A phenylalanine on a helix of the target, PTS mannose transporter subunit IIAB from Lactobacillus, is the landmark of this binding site. The starting design, an 87-residue minibinder, lays its second and third helices around that ring and the surface beside it. All structures and binding effects here are computed, not measured, and may be mistaken.

Target sequence: MAIKIVVATHGNFGKEIINSASMLVGDISKITSLSLMPGMSFEDFVNEARDSLNKNKDEQILCFVDLFGGTPSNTMTALTKEFQMNVITGLNLPMLIDAYLKIQSGETNLAKLTAEEHKTGQDSVVITNEKLEENNKNV

Starting binder, the first lead: SDKDKGKKPSPEEIKAREKALKEIYDEALKLVDEMLKDGKITKAEAKAKKDNIEELYGHFLEFGKSPRYKERDLKLFEAMMDFIVNN

Structure prediction before any mutation:
């Protein structure tokens, strides 16, 4: 059973991070992005989310959201009761790219991929000044 | 989708939806109060949970007036309340 990526965010963040990832791994603009736009009702967001997820109802879904506790996070988390979906908060470029490449290489284990991307998202955040200082100490 | 739009609900249907939402909402608040009393969460944590519960309840009361509201949305609200209470 294939895994599909869905991104759900405040505003166009999800759409734009997909555009940025496309510069690095080729055109992935087909990845679904759900945007909570200013003036959008809660009902409209929930219905748009369900409509989009129904296109993948026979597949597994890895969902990335921006902010834990925000409307995209709360909505997508609750929808895991209706879809074969795992949800990760704190979307960043490394987790999106890594997930895409692993899926393209044939990954079908959603639980394994979810755990890997939870780790990738955290491990990709580095204070580069500290890396430079570590190198100087080893001289 | 547009295909899933329901008929405009009657006042009686809206009242029934509000009653069902209120029952879930009241239970969620009760559980948060019990967790606070039992020392499982702080006052600040209980307030944060209650603020989130209140905000979502308001959204679902408005949603419940819509022809697009369905039984699955009551289950969605219940799932949201369960997640907030336990996390």
């Amino acid at each position: 059973m294939a895994i599909k990526i869905v991104v759900a965010t405040h505003g166009n963040f999800g759409k734009e991070i997909i555009n940025s990832a496309s510069m690095l791994v080729g055109d992935i603009s087909k990845i679904t992005s759900l945007s909570l736009m200013p003036g959008m009702s809660f009902e409209d967001f929930v219905n748009e989310a369900r409509d989009s997820l129904n296109k993948n109802k026979d597949e597994q879904i890895l969902c990335f959201v921006d902010l834990f506790g925000g409307t995209p996070s709360n909505t997508m988390t609750a929808l895991t009761k209706e879809f074969q979906m795992n949800v990760i908060t704190g979307l960043n470029l490394p987790m999106l790219i890594d997930a895409y490449l692993k899926i393209q290489s044939g990954e079908t284990n959603l639980a394994k991929l979810t755990a890997e991307e939870h780790k990738t998202g955290q491990d990709s955040v580095v204070i580069t000044n500290e890396k430079l200082e570590e190198n100087n100490k080893n001289v | 989708s547009d295909k899933d739009k329901g008929k405009k609900p009657s006042p009686e249907e809206i009242k029934a939806r509000e009653k069902a939402l209120k029952e879930i909402y009241d239970e969620a608040l009760k559980l948060v109060d019990e967790m606070l009393k039992d020392g499982k969460i702080t006052k600040a944590e209980a307030k944060a949970k209650k603020d989130n519960i209140e905000e979502l309840y308001g959204h679902f009361l408005e949603f419940g007036k819509s022809p697009r509201y369905k039984e699955r949305d009551l289950k969605l609200f219940e799932a949201m309340m369960d997640f907030i209470v336990n996390n």

## Variant 1: G64A

The binder's G64, in helix 2, has no lasting contact with the target. Is binding diminished in the G64A variant?

Prediction: No, it is undiminished. Alanine makes no steady contact either, and the change is set aside.

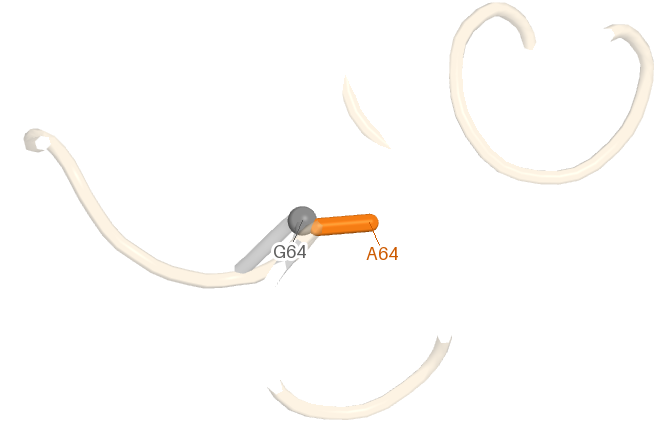
G64A, with no target residue near enough to draw; close-ups show the old side chain in gray, the new one in orange and any target residues in blue. Only one of the repeated predictions is pictured each time, with dashes for its possible hydrogen bonds; the text follows the consensus of the predictions, so the two can differ.

## Variant 2: E55K

E55, also in binder helix 2, has no steady partner on the target. Should the E55K variant bind worse than the current lead?

Prediction: No, about the same. The lysine only grazes the target's T71, apparently too little to matter. The lead keeps E55.

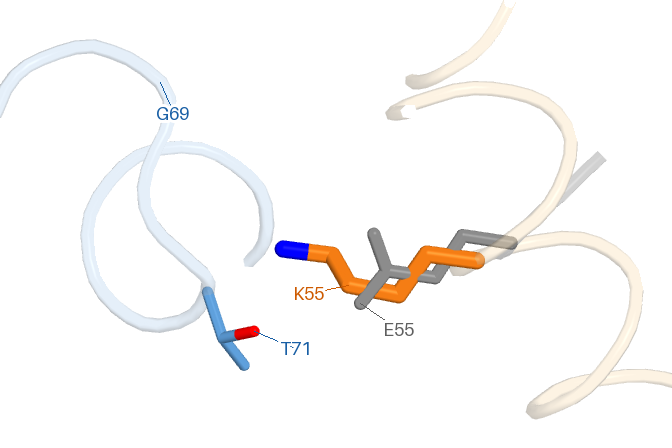
E55K beside the target's G69 and T71.

## Variant 3: F60M/L76I

F60 in binder helix 2 rests on the target's F42, while L76 in helix 3 nestles against its V46, A78 and L79. Is binding gained or reduced with F60M/L76I?

Prediction: Greatly reduced. The binder can no longer be placed reliably, so its new contacts are unknown. Both replacements are hydrophobic, which suggests that shape matters, but either change could be responsible. Both are dropped.

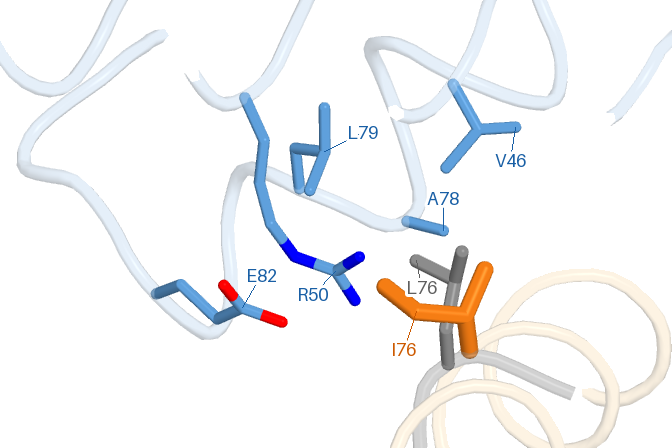
L76I with the target's V46, R50, A78, L79 and E82.

## Variant 4: M35K/K70T

Neither M35 in binder helix 1 nor K70 in a binder loop engages the target. Is binding diminished in the M35K/K70T variant?

Prediction: No, it is much the same. The new residues also stay out of the interface, and the lead stands.

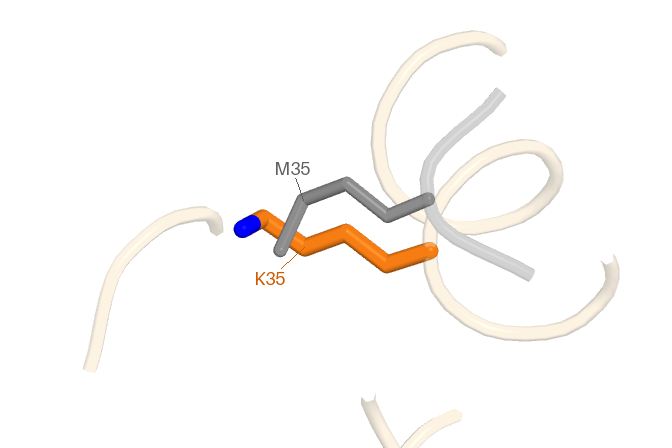
M35K, with no target residue close enough to show.

## Variant 5: L56E

L56 in binder helix 2 leans on the target's F42. Should the L56E variant bind worse than the current lead?

Prediction: No, it should bind far better. The glutamate hydrogen-bonds to the target's T71 and N74 and lies against T71. Elsewhere, binder N52 gains a hydrogen bond to the backbone of target G69, and binder H59 and I84 meet target T71 and N74, respectively. Binder M80 loses touch with F42 and A78.

A carboxylate can accept hydrogen bonds from a threonine hydroxyl and an asparagine amide, as leucine cannot, and this probably anchors the helix at the polar patch. L56E is carried forward in the new lead.

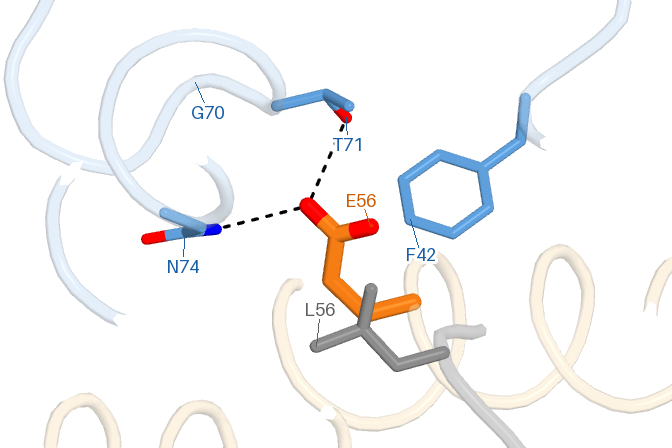
L56E among the target's F42, G70, T71 and N74.

## Variant 6: D73S

D73 in binder helix 3 forms a salt bridge with the target's R50. Is binding gained or reduced with D73S?

Prediction: Reduced. Serine holds no steady contact, and the lost charge pairing is the likely cost. D73 stays.

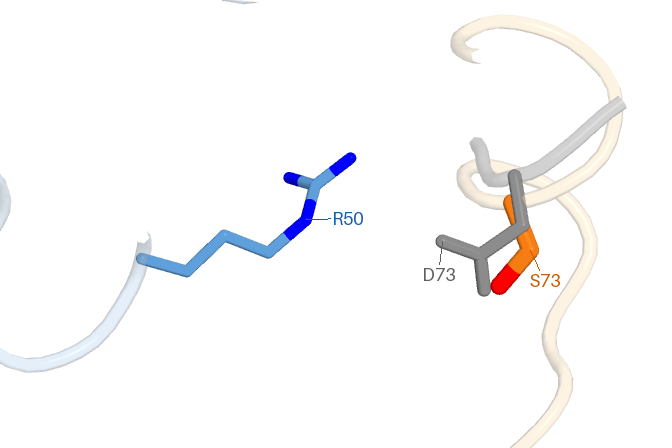
D73S and the target's R50.

## Variant 7: E56T

The current lead's E56 hydrogen-bonds to the target's T71 and N74. Is binding diminished in the E56T variant?

Prediction: Yes, greatly diminished. Threonine makes no lasting contact, and binder H59 parts from target T71. New packing of binder A79 on K81 and binder M80 on F42 does not compensate. Polarity alone seems insufficient without glutamate's reach or charge, and E56 is kept.

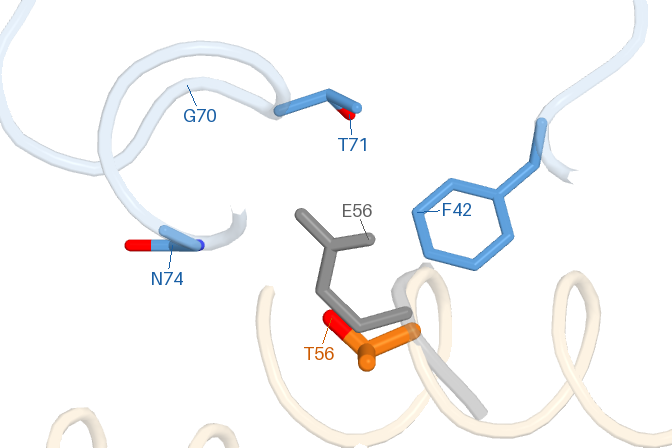
E56T with the target's F42, G70, T71 and N74.

## Variant 8: L76K

The binder's L76 sits against the target's V46, A78 and L79. Should the L76K variant bind worse than the current lead?

Prediction: Yes, far worse. No dependable bound arrangement emerges. A plausible reason is that this nonpolar patch would take water away from lysine's charged tip and offer little in return. Leucine remains.

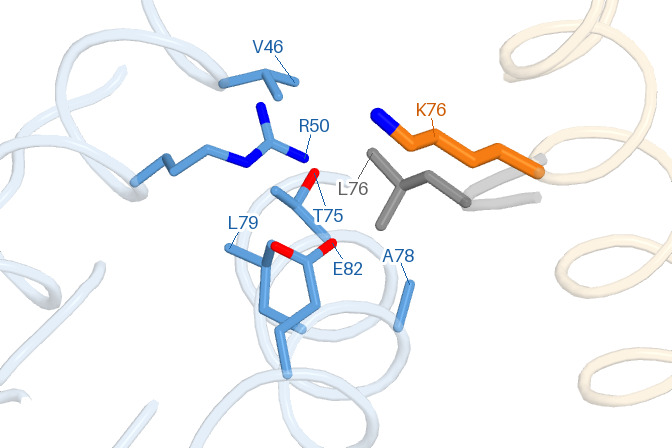
L76K near the target's V46, R50, T75, A78, L79 and E82.

## Variant 9: K8P/M35K

The binder's K8, in a loop, and M35, in helix 1, both lack steady target contacts. Is binding gained or reduced with K8P/M35K?

Prediction: Neither; it is essentially unchanged. The replacements find no partner on the target, and neither is adopted.

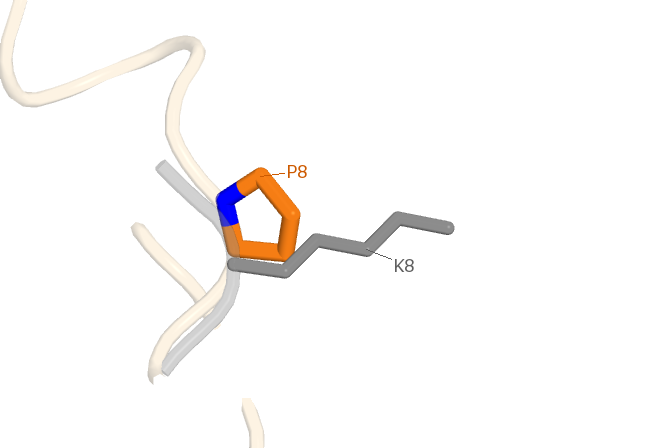
K8P, with no target residue in drawing range.

## Variant 10: M80Y

In the current lead, M80 of helix 3 lies against the target's N74 and T75. Is binding diminished in the M80Y variant?

Prediction: Yes, sharply. Tyrosine touches the target's F42, N74, T75 and A78 and hydrogen-bonds to the backbone and side chain of T75. However, binder E56 loses its hydrogen bond and packing with target T71, and binder H59 leaves T71 too. The rigid, bulky ring appears to win its own contacts by displacing more valuable ones. M80 is retained.

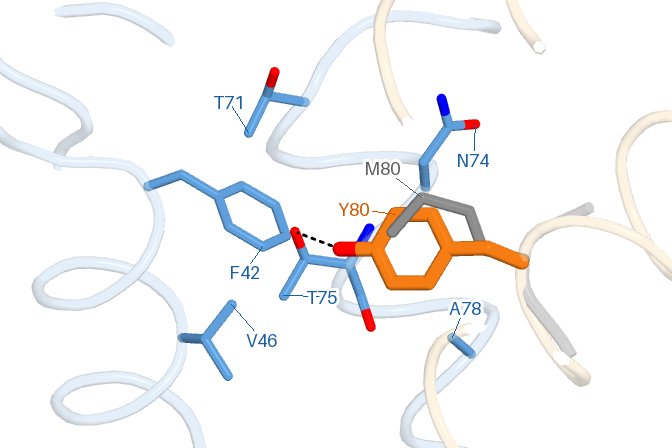
M80Y amid the target's F42, V46, T71, N74, T75 and A78.

## Variant 11: H59N/R72K

H59 in binder helix 2 touches the target's F42 and T71, and R72 in helix 3 rests against the like-charged target R50. Should the H59N/R72K variant bind worse than the current lead?

Prediction: No, about the same. Asparagine keeps the F42 contact but not T71, while lysine still puts a positive charge against R50. Histidine's contact with T71 may therefore be dispensable. The lead is unchanged.

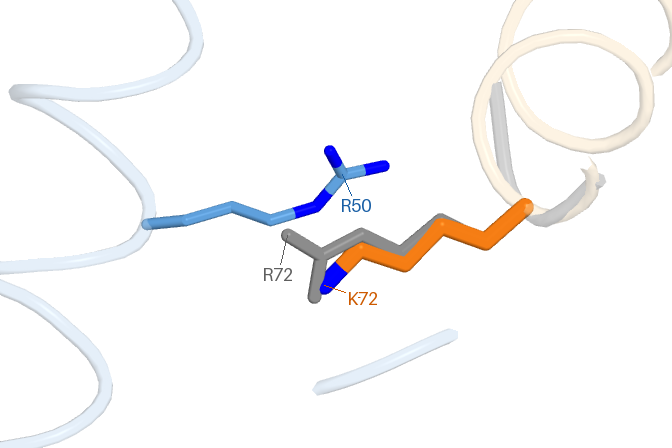
R72K next to the target's R50.

## Variant 12: S10T/D73E

The binder's S10 is a loop residue outside the interface, and its D73 pairs with the target's R50. Is binding gained or reduced with S10T/D73E?

Prediction: Neither; it holds about level. T10 makes no steady contact, E73 preserves the salt bridge, and binder F63 picks up target V46. Taken with D73S, this suggests that charge matters more than length at position 73. Neither change is kept.

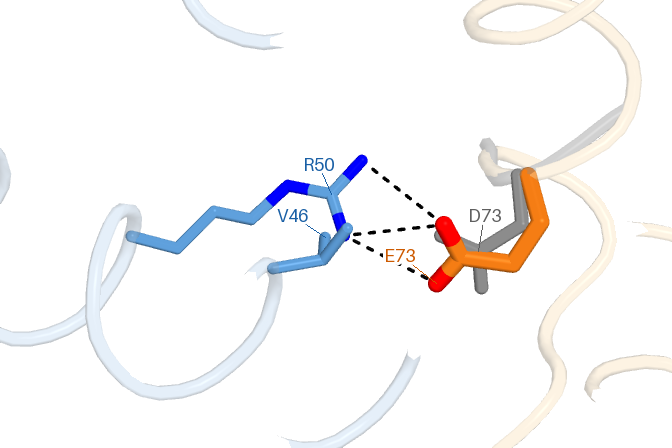
D73E with the target's V46 and R50.

## Variant 13: M35R/E55K

The current lead's M35 has no target partner, and its E55 only brushes the target's T71. Is binding diminished in the M35R/E55K variant?

Prediction: No; it is enhanced. K55 donates a hydrogen bond to the backbone of G69 in a target loop, while R35 stays out of contact. That bond is a plausible cause, perhaps enabled by E56, since E55K made little difference in the starting design. Neither change is tested alone on this lead, however, so the credit is unresolved. Both pass into the new lead.

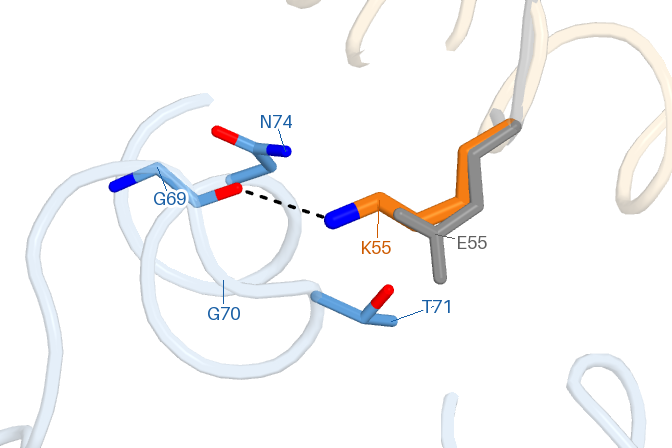
E55K alongside the target's G69, G70, T71 and N74.

## Variant 14: E34K/G64A

E34 in binder helix 1 and G64 in helix 2 have no lasting hold on the target. Should the E34K/G64A variant bind worse than the current lead?

Prediction: No, about as well. Both positions remain outside the interface, and the lead carries on without these changes.

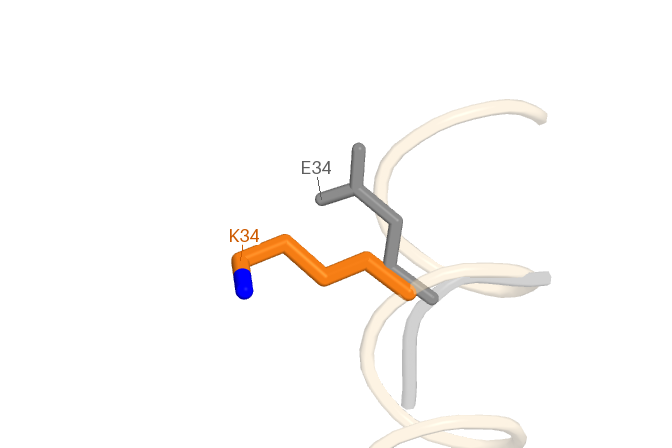
E34K, with no target residue near enough to appear.

## Variant 15: R72E

The binder's R72 presses against the target's R50, positive charge beside positive charge. Is binding gained or reduced with R72E?

Prediction: Neither; it is about the same. Glutamate keeps the packing on R50 and adds a salt bridge and a hydrogen bond from its own backbone. These contacts look favorable and do not explain the flat result. R72 stays.

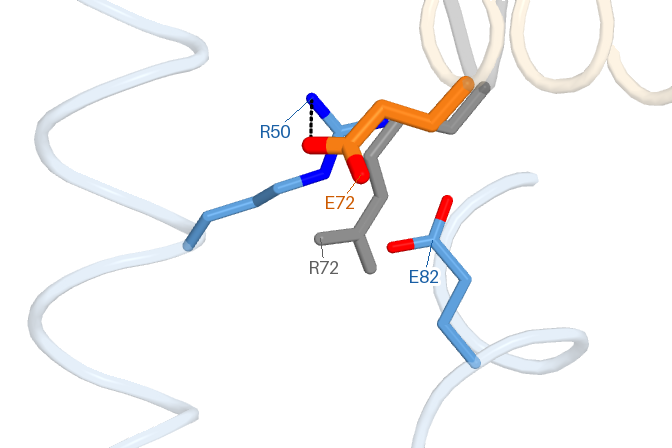
R72E with the target's R50 and E82.

## Variant 16: K55E/F63W

In binder helix 2, K55 hydrogen-bonds to the backbone of target G69, and F63 lies on target F42 and E43. Is binding diminished in the K55E/F63W variant?

Prediction: Yes, diminished. E55 merely skims T71, while tryptophan keeps F42 and E43 and also reaches V46. Losing the bond to G69 would fit the result, but the larger ring could contribute as well. Both changes are discarded.

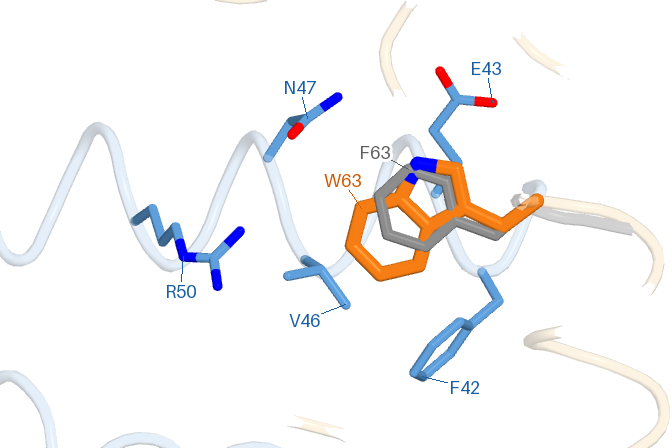
F63W among the target's F42, E43, V46, N47 and R50.

## Which design comes out best?

Variant 13, which is M35R/E55K/L56E relative to the start, is the overall best. It is predicted to bind far better than the starting design, and its interface is modelled with confidence.

Final binder: SDKDKGKKPSPEEIKAREKALKEIYDEALKLVDERLKDGKITKAEAKAKKDNIEKEYGHFLEFGKSPRYKERDLKLFEAMMDFIVNN

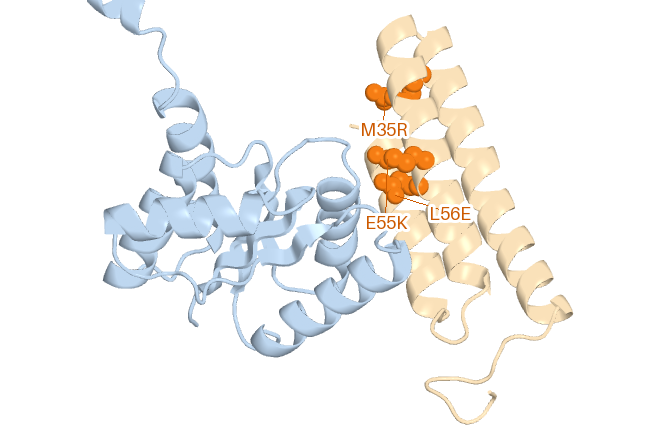
The whole final complex, with the target in pale blue, the binder in pale orange and the side chains that differ from the start as orange spheres.

## What does this target want from a binder?

The predictions favor a polar anchor beside a closely fitted hydrophobic patch. The clearest preference is for glutamate at binder position 56, reaching the target's T71 and N74; leucine and threonine both fare far worse. Binder N52 and K55 extend the anchor to the backbone of target G69, though the evidence for lysine comes from paired changes.

In the modelled hydrophobic patch, binder F60 and F63 cover target F42, binder L76 fits against V46, A78 and L79, and binder F83, never varied, rests on F68 and T77. The predictions favor keeping F60 and L76 together, and a flexible methionine over tyrosine at position 80. Opposite the target's R50, they favor an acidic residue at binder position 73, either aspartate or glutamate, while position 72 accepts either charge.

The changes to avoid, by these predictions, are placing a charge like lysine's at 76, removing the charge at 73, shortening the side chain at 56 and adding bulk at 80 that disturbs the anchor. Changes confined to positions outside the interface have little computed effect, and extra contacts are no guarantee of a better design.